Nanobody design against a cyanobacterial Uma2 family endonuclease

The target is a Uma2 family endonuclease from Cyanophyceae, possibly a single domain of it.

Target sequence: MVQVIQKTLTLDEFLQLPETKPASEYIDGQIIQKPIPQGKHSIVQSELVPAINIVVKQKKIARAFPELRCTFGGRSIVPDIAVFLWSKIPRDENGEVSNTFLIFPDWTIEILSPAQNQTKVTKNILHCLNYGTQFVVIVVLL

Starting nanobody, numbered sequentially along the chain: QVQLVESGGGLVQVGGSLRLSCVVSGSISDNYVIGWYRQAPGKRREMVADIARSGSSFYAGSVKGRFTISRDNAKKTSYLQMNNVKPEDTGVYYCRLGSSREYWGQGTQVTVSS

Predicted structure:
Amino acid sequence: MVQVIQKTLTLDEFLQLPETKPASEYIDGQIIQKPIPQGKHSIVQSELVPAINIVVKQKKIARAFPELRCTFGGRSIVPDIAVFLWSKIPRDENGEVSNTFLIFPDWTIEILSPAQNQTKVTKNILHCLNYGTQFVVIVVLL
Amino acid sequence: QVQLVESGGGLVQVGGSLRLSCVVSGSISDNYVIGWYRQAPGKRREMVADIARSGSSFYAGSVKGRFTISRDNAKKTSYLQMNNVKPEDTGVYYCRLGSSREYWGQGTQVTVSS
Repeated sequence: MVQVIQKTLTLDEFLQLPETKPASEYIDGQIIQKPIPQGKHSIVQSELVPAINIVVKQKKIARAFPELRCTFGGRSIVPDIAVFLWSKIPRDENGEVSNTFLIFPDWTIEILSPAQNQTKVTKNILHCLNYGTQFVVIVVLL
Repeated sequence: QVQLVESGGGLVQVGGSLRLSCVVSGSISDNYVIGWYRQAPGKRREMVADIARSGSSFYAGSVKGRFTISRDNAKKTSYLQMNNVKPEDTGVYYCRLGSSREYWGQGTQVTVSS
């Protein structure tokens, strides 16, 4: 069960809070903690990330990130998998991948179990698409 | 090298209007988010609004209905139209661009006087 904590926090105030486990998202003024992943979800996520990266990373086409916080359009979401085209990956002053991603991903992959909050997932998908995400892939666990 | 230059700041009376501009220069990828942030004296920098290349936008609750963000992709310019300004709108307004790197302008001062 995901507990919604009543908040009057702004996005900036939310981002200053310590990260939770599992991660919390900031959506429409509310803080929503993601459900703890279970076995089937964990297997798909842990195997899919490297499978994508084997294909795209070595040729510097794109990079897949598990559980990466992406903050844009007044929301802060944590897709199960976010994929960024290589040229779009934020970099710090040293040229290394930034710890902070204040942009939308190029694609997302959401891994759904039967008990998940479909309304929240749908809102995240629409937000990504509205801001410029090209693809959303949904993997439904049966 | 990408640079952001803000302009249009200044003094404005309570209830008045002001239009800020942010010009992006240099070589930049096509698909970026541009936004406006502000910092009042003694406070942290806070988001005001942002806008995607498509025109989809979001506003902080404190400015929604009073401020309008827009962008002209051909001119690489973002505008922040500030209407019905309040004393709490006083601060330095920064343009921010998120792409392969995060870029910030130097800021433009907005002062709302009663």

Every structure here is modeled, and every statement about binding is a prediction from those models, not a measurement.

The first candidate is G98I in the binder's CDR3, where the glycine only grazes target I103. Predicted binding holds steady. The isoleucine rests against target I103 and F104, and the pose shifts, bringing binder S100 and R101 to target S87. These extra contacts yield no net benefit, and the starting design stays.

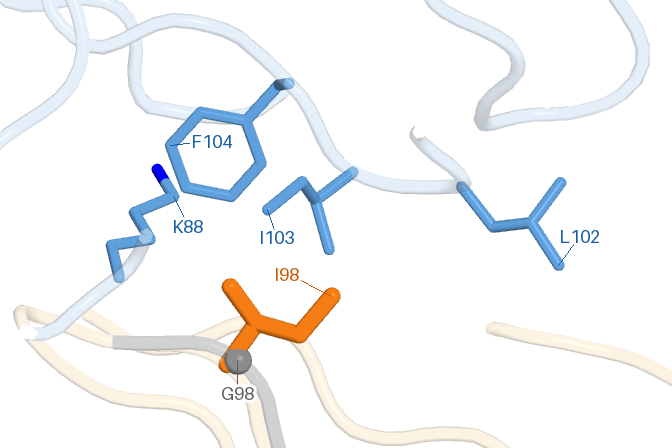
G98I near target K88, L102, I103 and F104, with the old binder laid onto the new pose; the old side chain is gray, the new one orange and target residues blue. Here and below, any dashes link polar atoms that lie close in one sampled model; the description keeps to bonds found in a majority of the models.

A52F enlarges a CDR2 alanine that lies against target Y131. The substitution is predicted to reduce affinity and is dropped. The model finds no reliable placement for this binder, so there are no new contacts to read. A phenyl ring probably needs more room than exists beside the tyrosine.

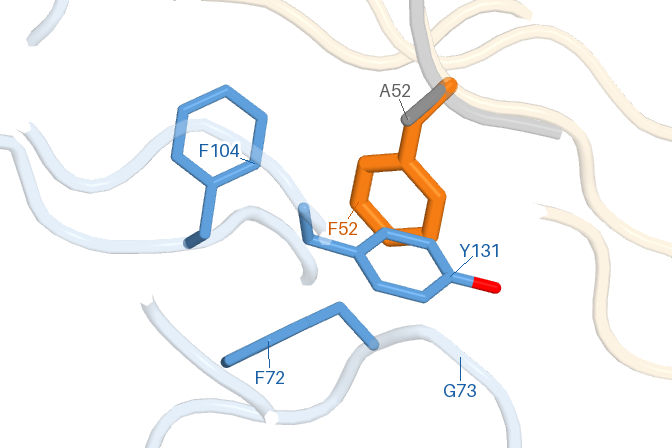
A52F laid onto the earlier design's pose, with target F72, G73, F104 and Y131.

S56G removes a CDR2 side chain that hydrogen-bonds to the backbone of target N130 and leans on Y131. The target is expected to be held much more tightly, making this the best design so far. The glycine itself only brushes those residues. Elsewhere, binder M47 reaches target G73 and binder S99 forms a backbone hydrogen bond with target L102, although binder E102 comes near the like-charged target D12. Glycine's small size and backbone freedom may let the loop settle better, outweighing the lost hydrogen bond.

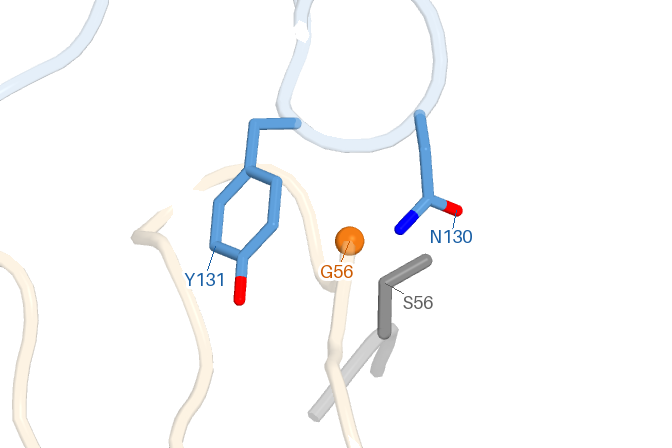
S56G beside target N130 and Y131.

S54T adds a methyl group to a CDR2 serine that now hydrogen-bonds to the backbone of target Y131. Better binding is predicted, and the substitution is carried forward. Threonine keeps that bond, and binder N31 gains one to the backbone of target S87. The branched side chain may steady the loop while preserving the useful hydroxyl.

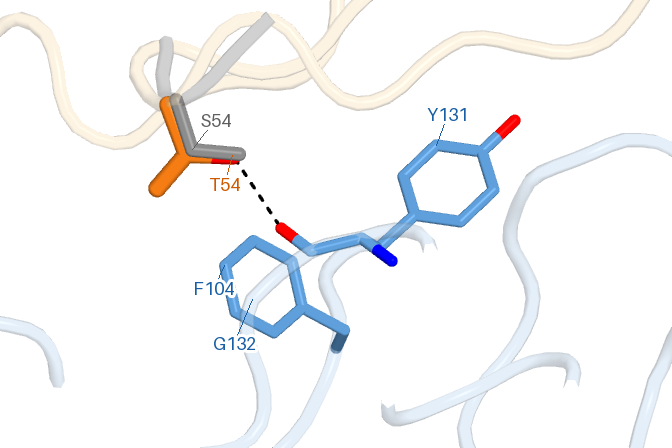
S54T with target F104, Y131 and G132.

S100A changes a CDR3 serine that sits against target P90, hydrogen-bonds to the backbone of target R91, and bonds through its own backbone to target S98. The variant's predicted affinity is on par with the best design so far, so serine stays. Alanine loses the R91 bond and keeps the rest, suggesting that the hydroxyl contributes little.

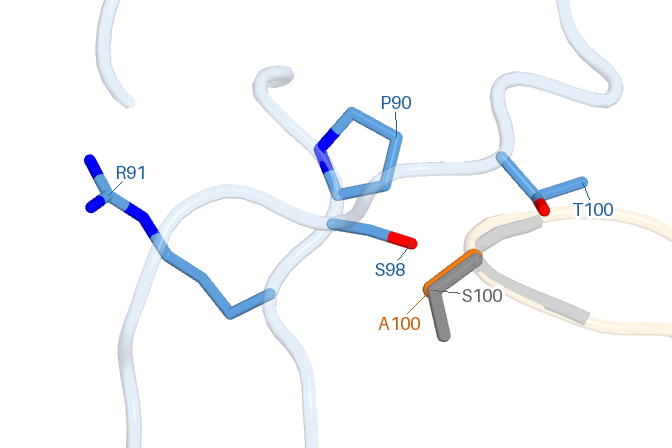
S100A with target P90, R91, S98 and T100.

Y32F takes the hydroxyl off a CDR1 tyrosine in slight contact with target I103. With it applied, modeled binding is maintained. Phenylalanine makes the same glancing contact, so the hydroxyl appears unimportant to the interface. The substitution is not kept.

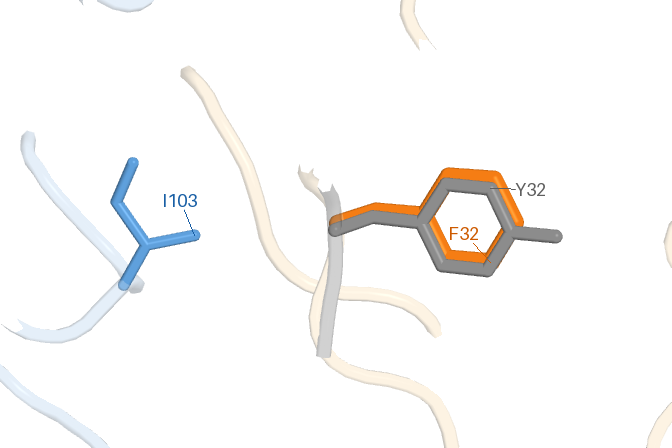
Y32F near target I103.

The next candidate combines V33I in CDR1 with G98V in CDR3. The valine at 33 rests on target I103, and the glycine at 98 skims target L102 and I103. Predicted binding rises, and both substitutions join the best design so far. In a shifted pose, I33 spans target I103, F104 and Y131, while V98 presses against L102 and I103. Binder T54, F58 and S100 gain contacts with target N130, G74 and K88 respectively. Binder N31 loses its hold on target S87 and K88, and binder R44 its bond to target T8. Fuller coverage of a hydrophobic patch is a plausible reason, but neither substitution can be credited alone.

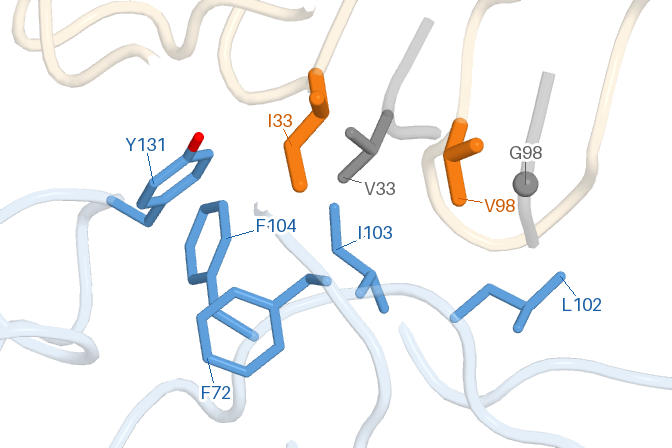
V33I and G98V with target F72, L102, I103, F104 and Y131.

S29D puts a negative charge on a CDR1 position that has no lasting contact with the target. The prediction is affinity-neutral, and serine is retained. Aspartate finds no steady partner either, as would be expected outside the interface.

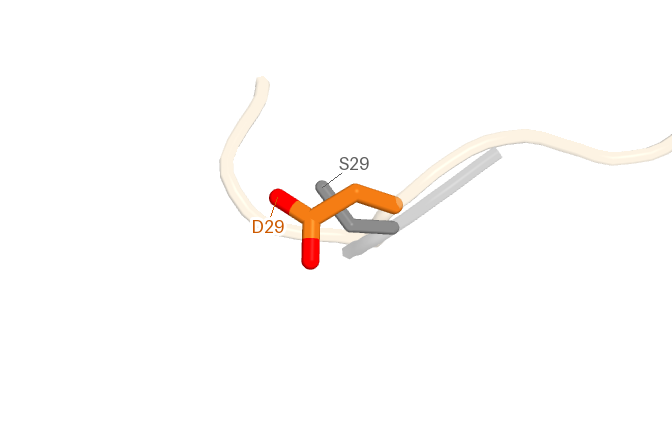
S29D, with no target residue close enough to be drawn.

I33H replaces the binder isoleucine lying across target I103, F104 and Y131. With histidine, the target is expected to be held much more weakly, so isoleucine stays. Histidine meets target F72 and I103 and hydrogen-bonds to the backbone of L102, and binder S100 gains a backbone bond with target R91. Contact from position 33 to F104 and Y131 is lost, however. A flat, polar ring probably fits this hydrophobic patch too poorly for new hydrogen bonds to compensate.

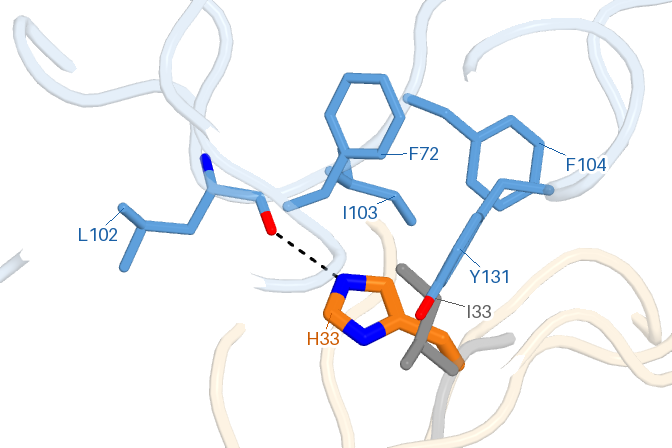
I33H with target F72, L102, I103, F104 and Y131.

I33F puts a nonpolar ring in place of the same isoleucine, with its contacts to target I103, F104 and Y131. The model points to much worse binding, and the candidate is set aside. Phenylalanine reaches F104 and Y131 but not I103, and the pose moves. Binder R53 and R96 gain hydrogen bonds to the backbone of target L129 and L102, but binder F58 loses its bond to Y131, V98 leaves L102, and S100 leaves K88. Together with histidine, this suggests that a ring is the wrong shape here, whatever its polarity.

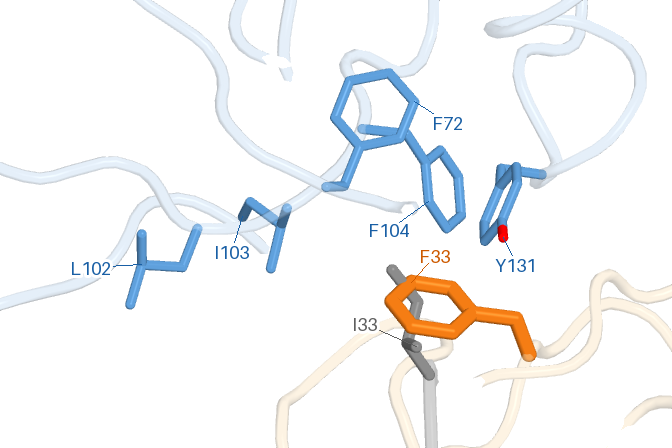
I33F with target F72, L102, I103, F104 and Y131.

A52G removes the binder methyl group that lies against target Y131. This variant shows a predicted affinity gain and becomes the best design so far. Glycine has only faint contact with the tyrosine. Binder N31 now rests against target K88 and hydrogen-bonds to both K88 and D106, while binder V98 comes off I103. As phenylalanine hinted, space at 52 seems tight, and removing even a methyl may let the binder seat more favorably.

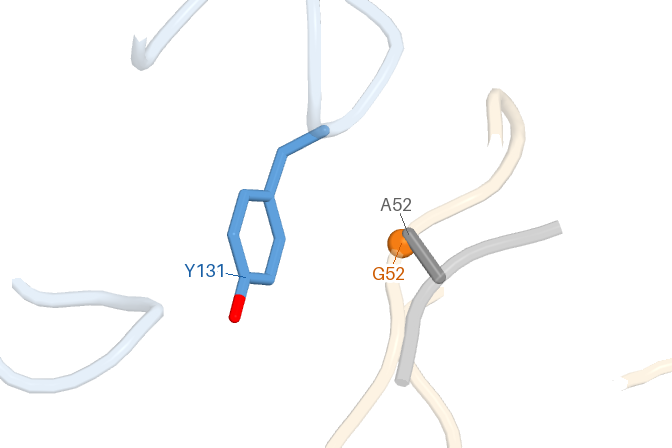
A52G beside target Y131.

I33T and F58N come together. Binder I33 now contacts target F72, I103, F104 and Y131, while F58 in CDR2 covers target G73 and G74 and hydrogen-bonds through its backbone to Y131. With both applied, binding is predicted to stay about level, and neither is adopted. T33 retains only Y131, and N58 keeps G73 and the backbone bond. The contacts do not explain why so much packing can go at no clear cost. Threonine is branched like valine and isoleucine, which may help it fit, but the pair hides each substitution's separate effect.

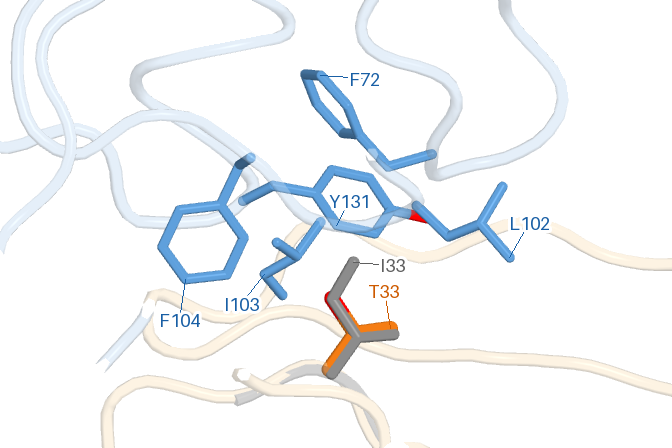
I33T with target F72, L102, I103, F104 and Y131.

S99V alters a CDR3 serine at the fringe of target K88 and I103. Modeled binding is essentially unchanged, and serine stays. Valine touches the same residues just as lightly, so its added hydrophobic surface apparently goes unused.

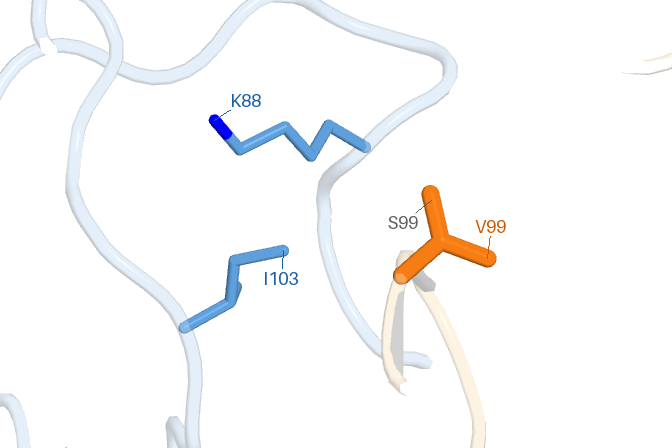
S99V near target K88 and I103.

G52L is paired with F58E. Binder G52 just reaches target Y131, and F58 lies over target G73 and G74 with its backbone bonded to Y131. The pair is predicted to reduce affinity sharply and is not kept. No dependable model of the complex emerges. Leucine may crowd the tyrosine, as phenylalanine seemed to, and glutamate may be poorly suited to lying against two glycines. Either or both could be responsible.

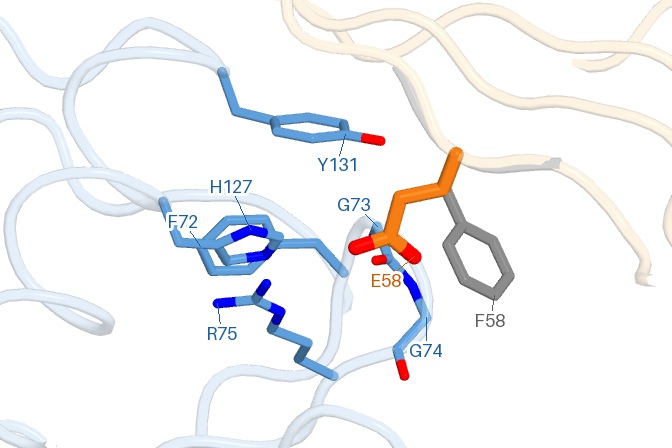
F58E laid onto the earlier design's pose, with target F72, G73, G74, R75, H127 and Y131.

G52E on its own replaces the binder glycine that skirts target Y131. The expected hold on the target is far weaker, so glycine remains. Again the model cannot place the binder with confidence. Burying a charge may add to the cost, but size is the explanation that fits every residue tried at 52.

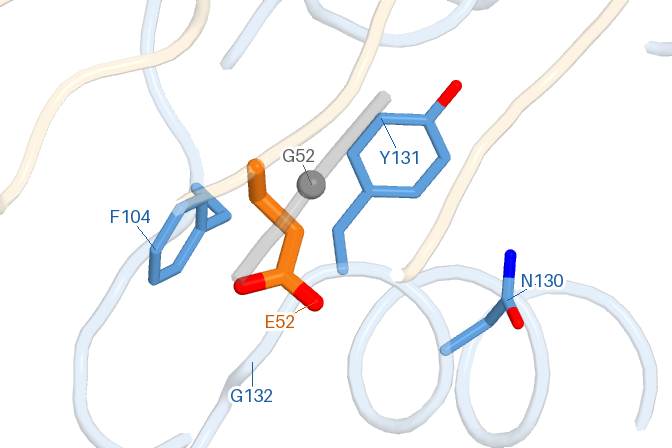
G52E with target F104, N130, Y131 and G132.

The best design overall carries V33I, A52G, S54T, S56G and G98V. It is predicted to bind far better than the starting nanobody, with a confidently modeled interface.

Final sequence: QVQLVESGGGLVQVGGSLRLSCVVSGSISDNYIIGWYRQAPGKRREMVADIGRTGGSFYAGSVKGRFTISRDNAKKTSYLQMNNVKPEDTGVYYCRLVSSREYWGQGTQVTVSS

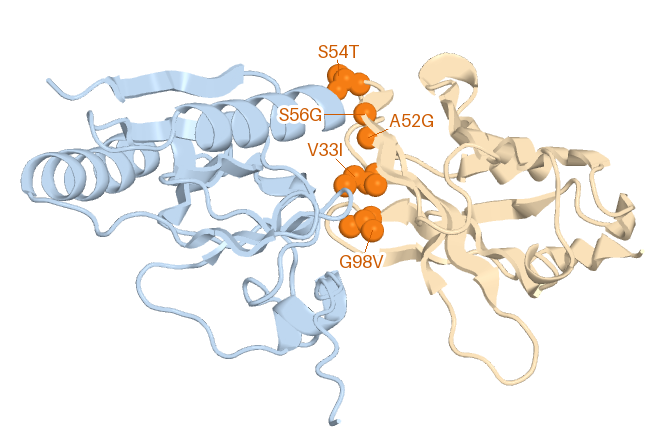
The whole final complex, with the target pale blue, the binder pale orange and side chains that differ from the start as orange spheres.

The predictions favor a compact CDR2 that fits closely around target L129 to G132, with Y131 at the center. Binder positions 52 and 56 do best as glycine, and G56 makes a backbone hydrogen bond with N130 in the final model. Position 54 favors threonine, which bonds to the backbone of L129, N130 and G132. Binder D50 and the backbones of R53 and F58 hydrogen-bond to Y131, though D50 and R53 are untested. F58 also covers target G73 and G74, but its ring may be dispensable, since asparagine is tolerated alongside T33.

Next to this, the models favor a branched side chain of modest size at binder 33, with isoleucine spanning target F72, I103, F104 and Y131. It enters the design together with valine at 98, which rests on target L102. Binder N31, also untested, supplies polar contacts to target K88 and D106. The substitutions tried at binder 29, 32, 99 and 100 make little predicted difference. What the predictions argue against is a ring at 33 and a bulky side chain, charged or not, at 52.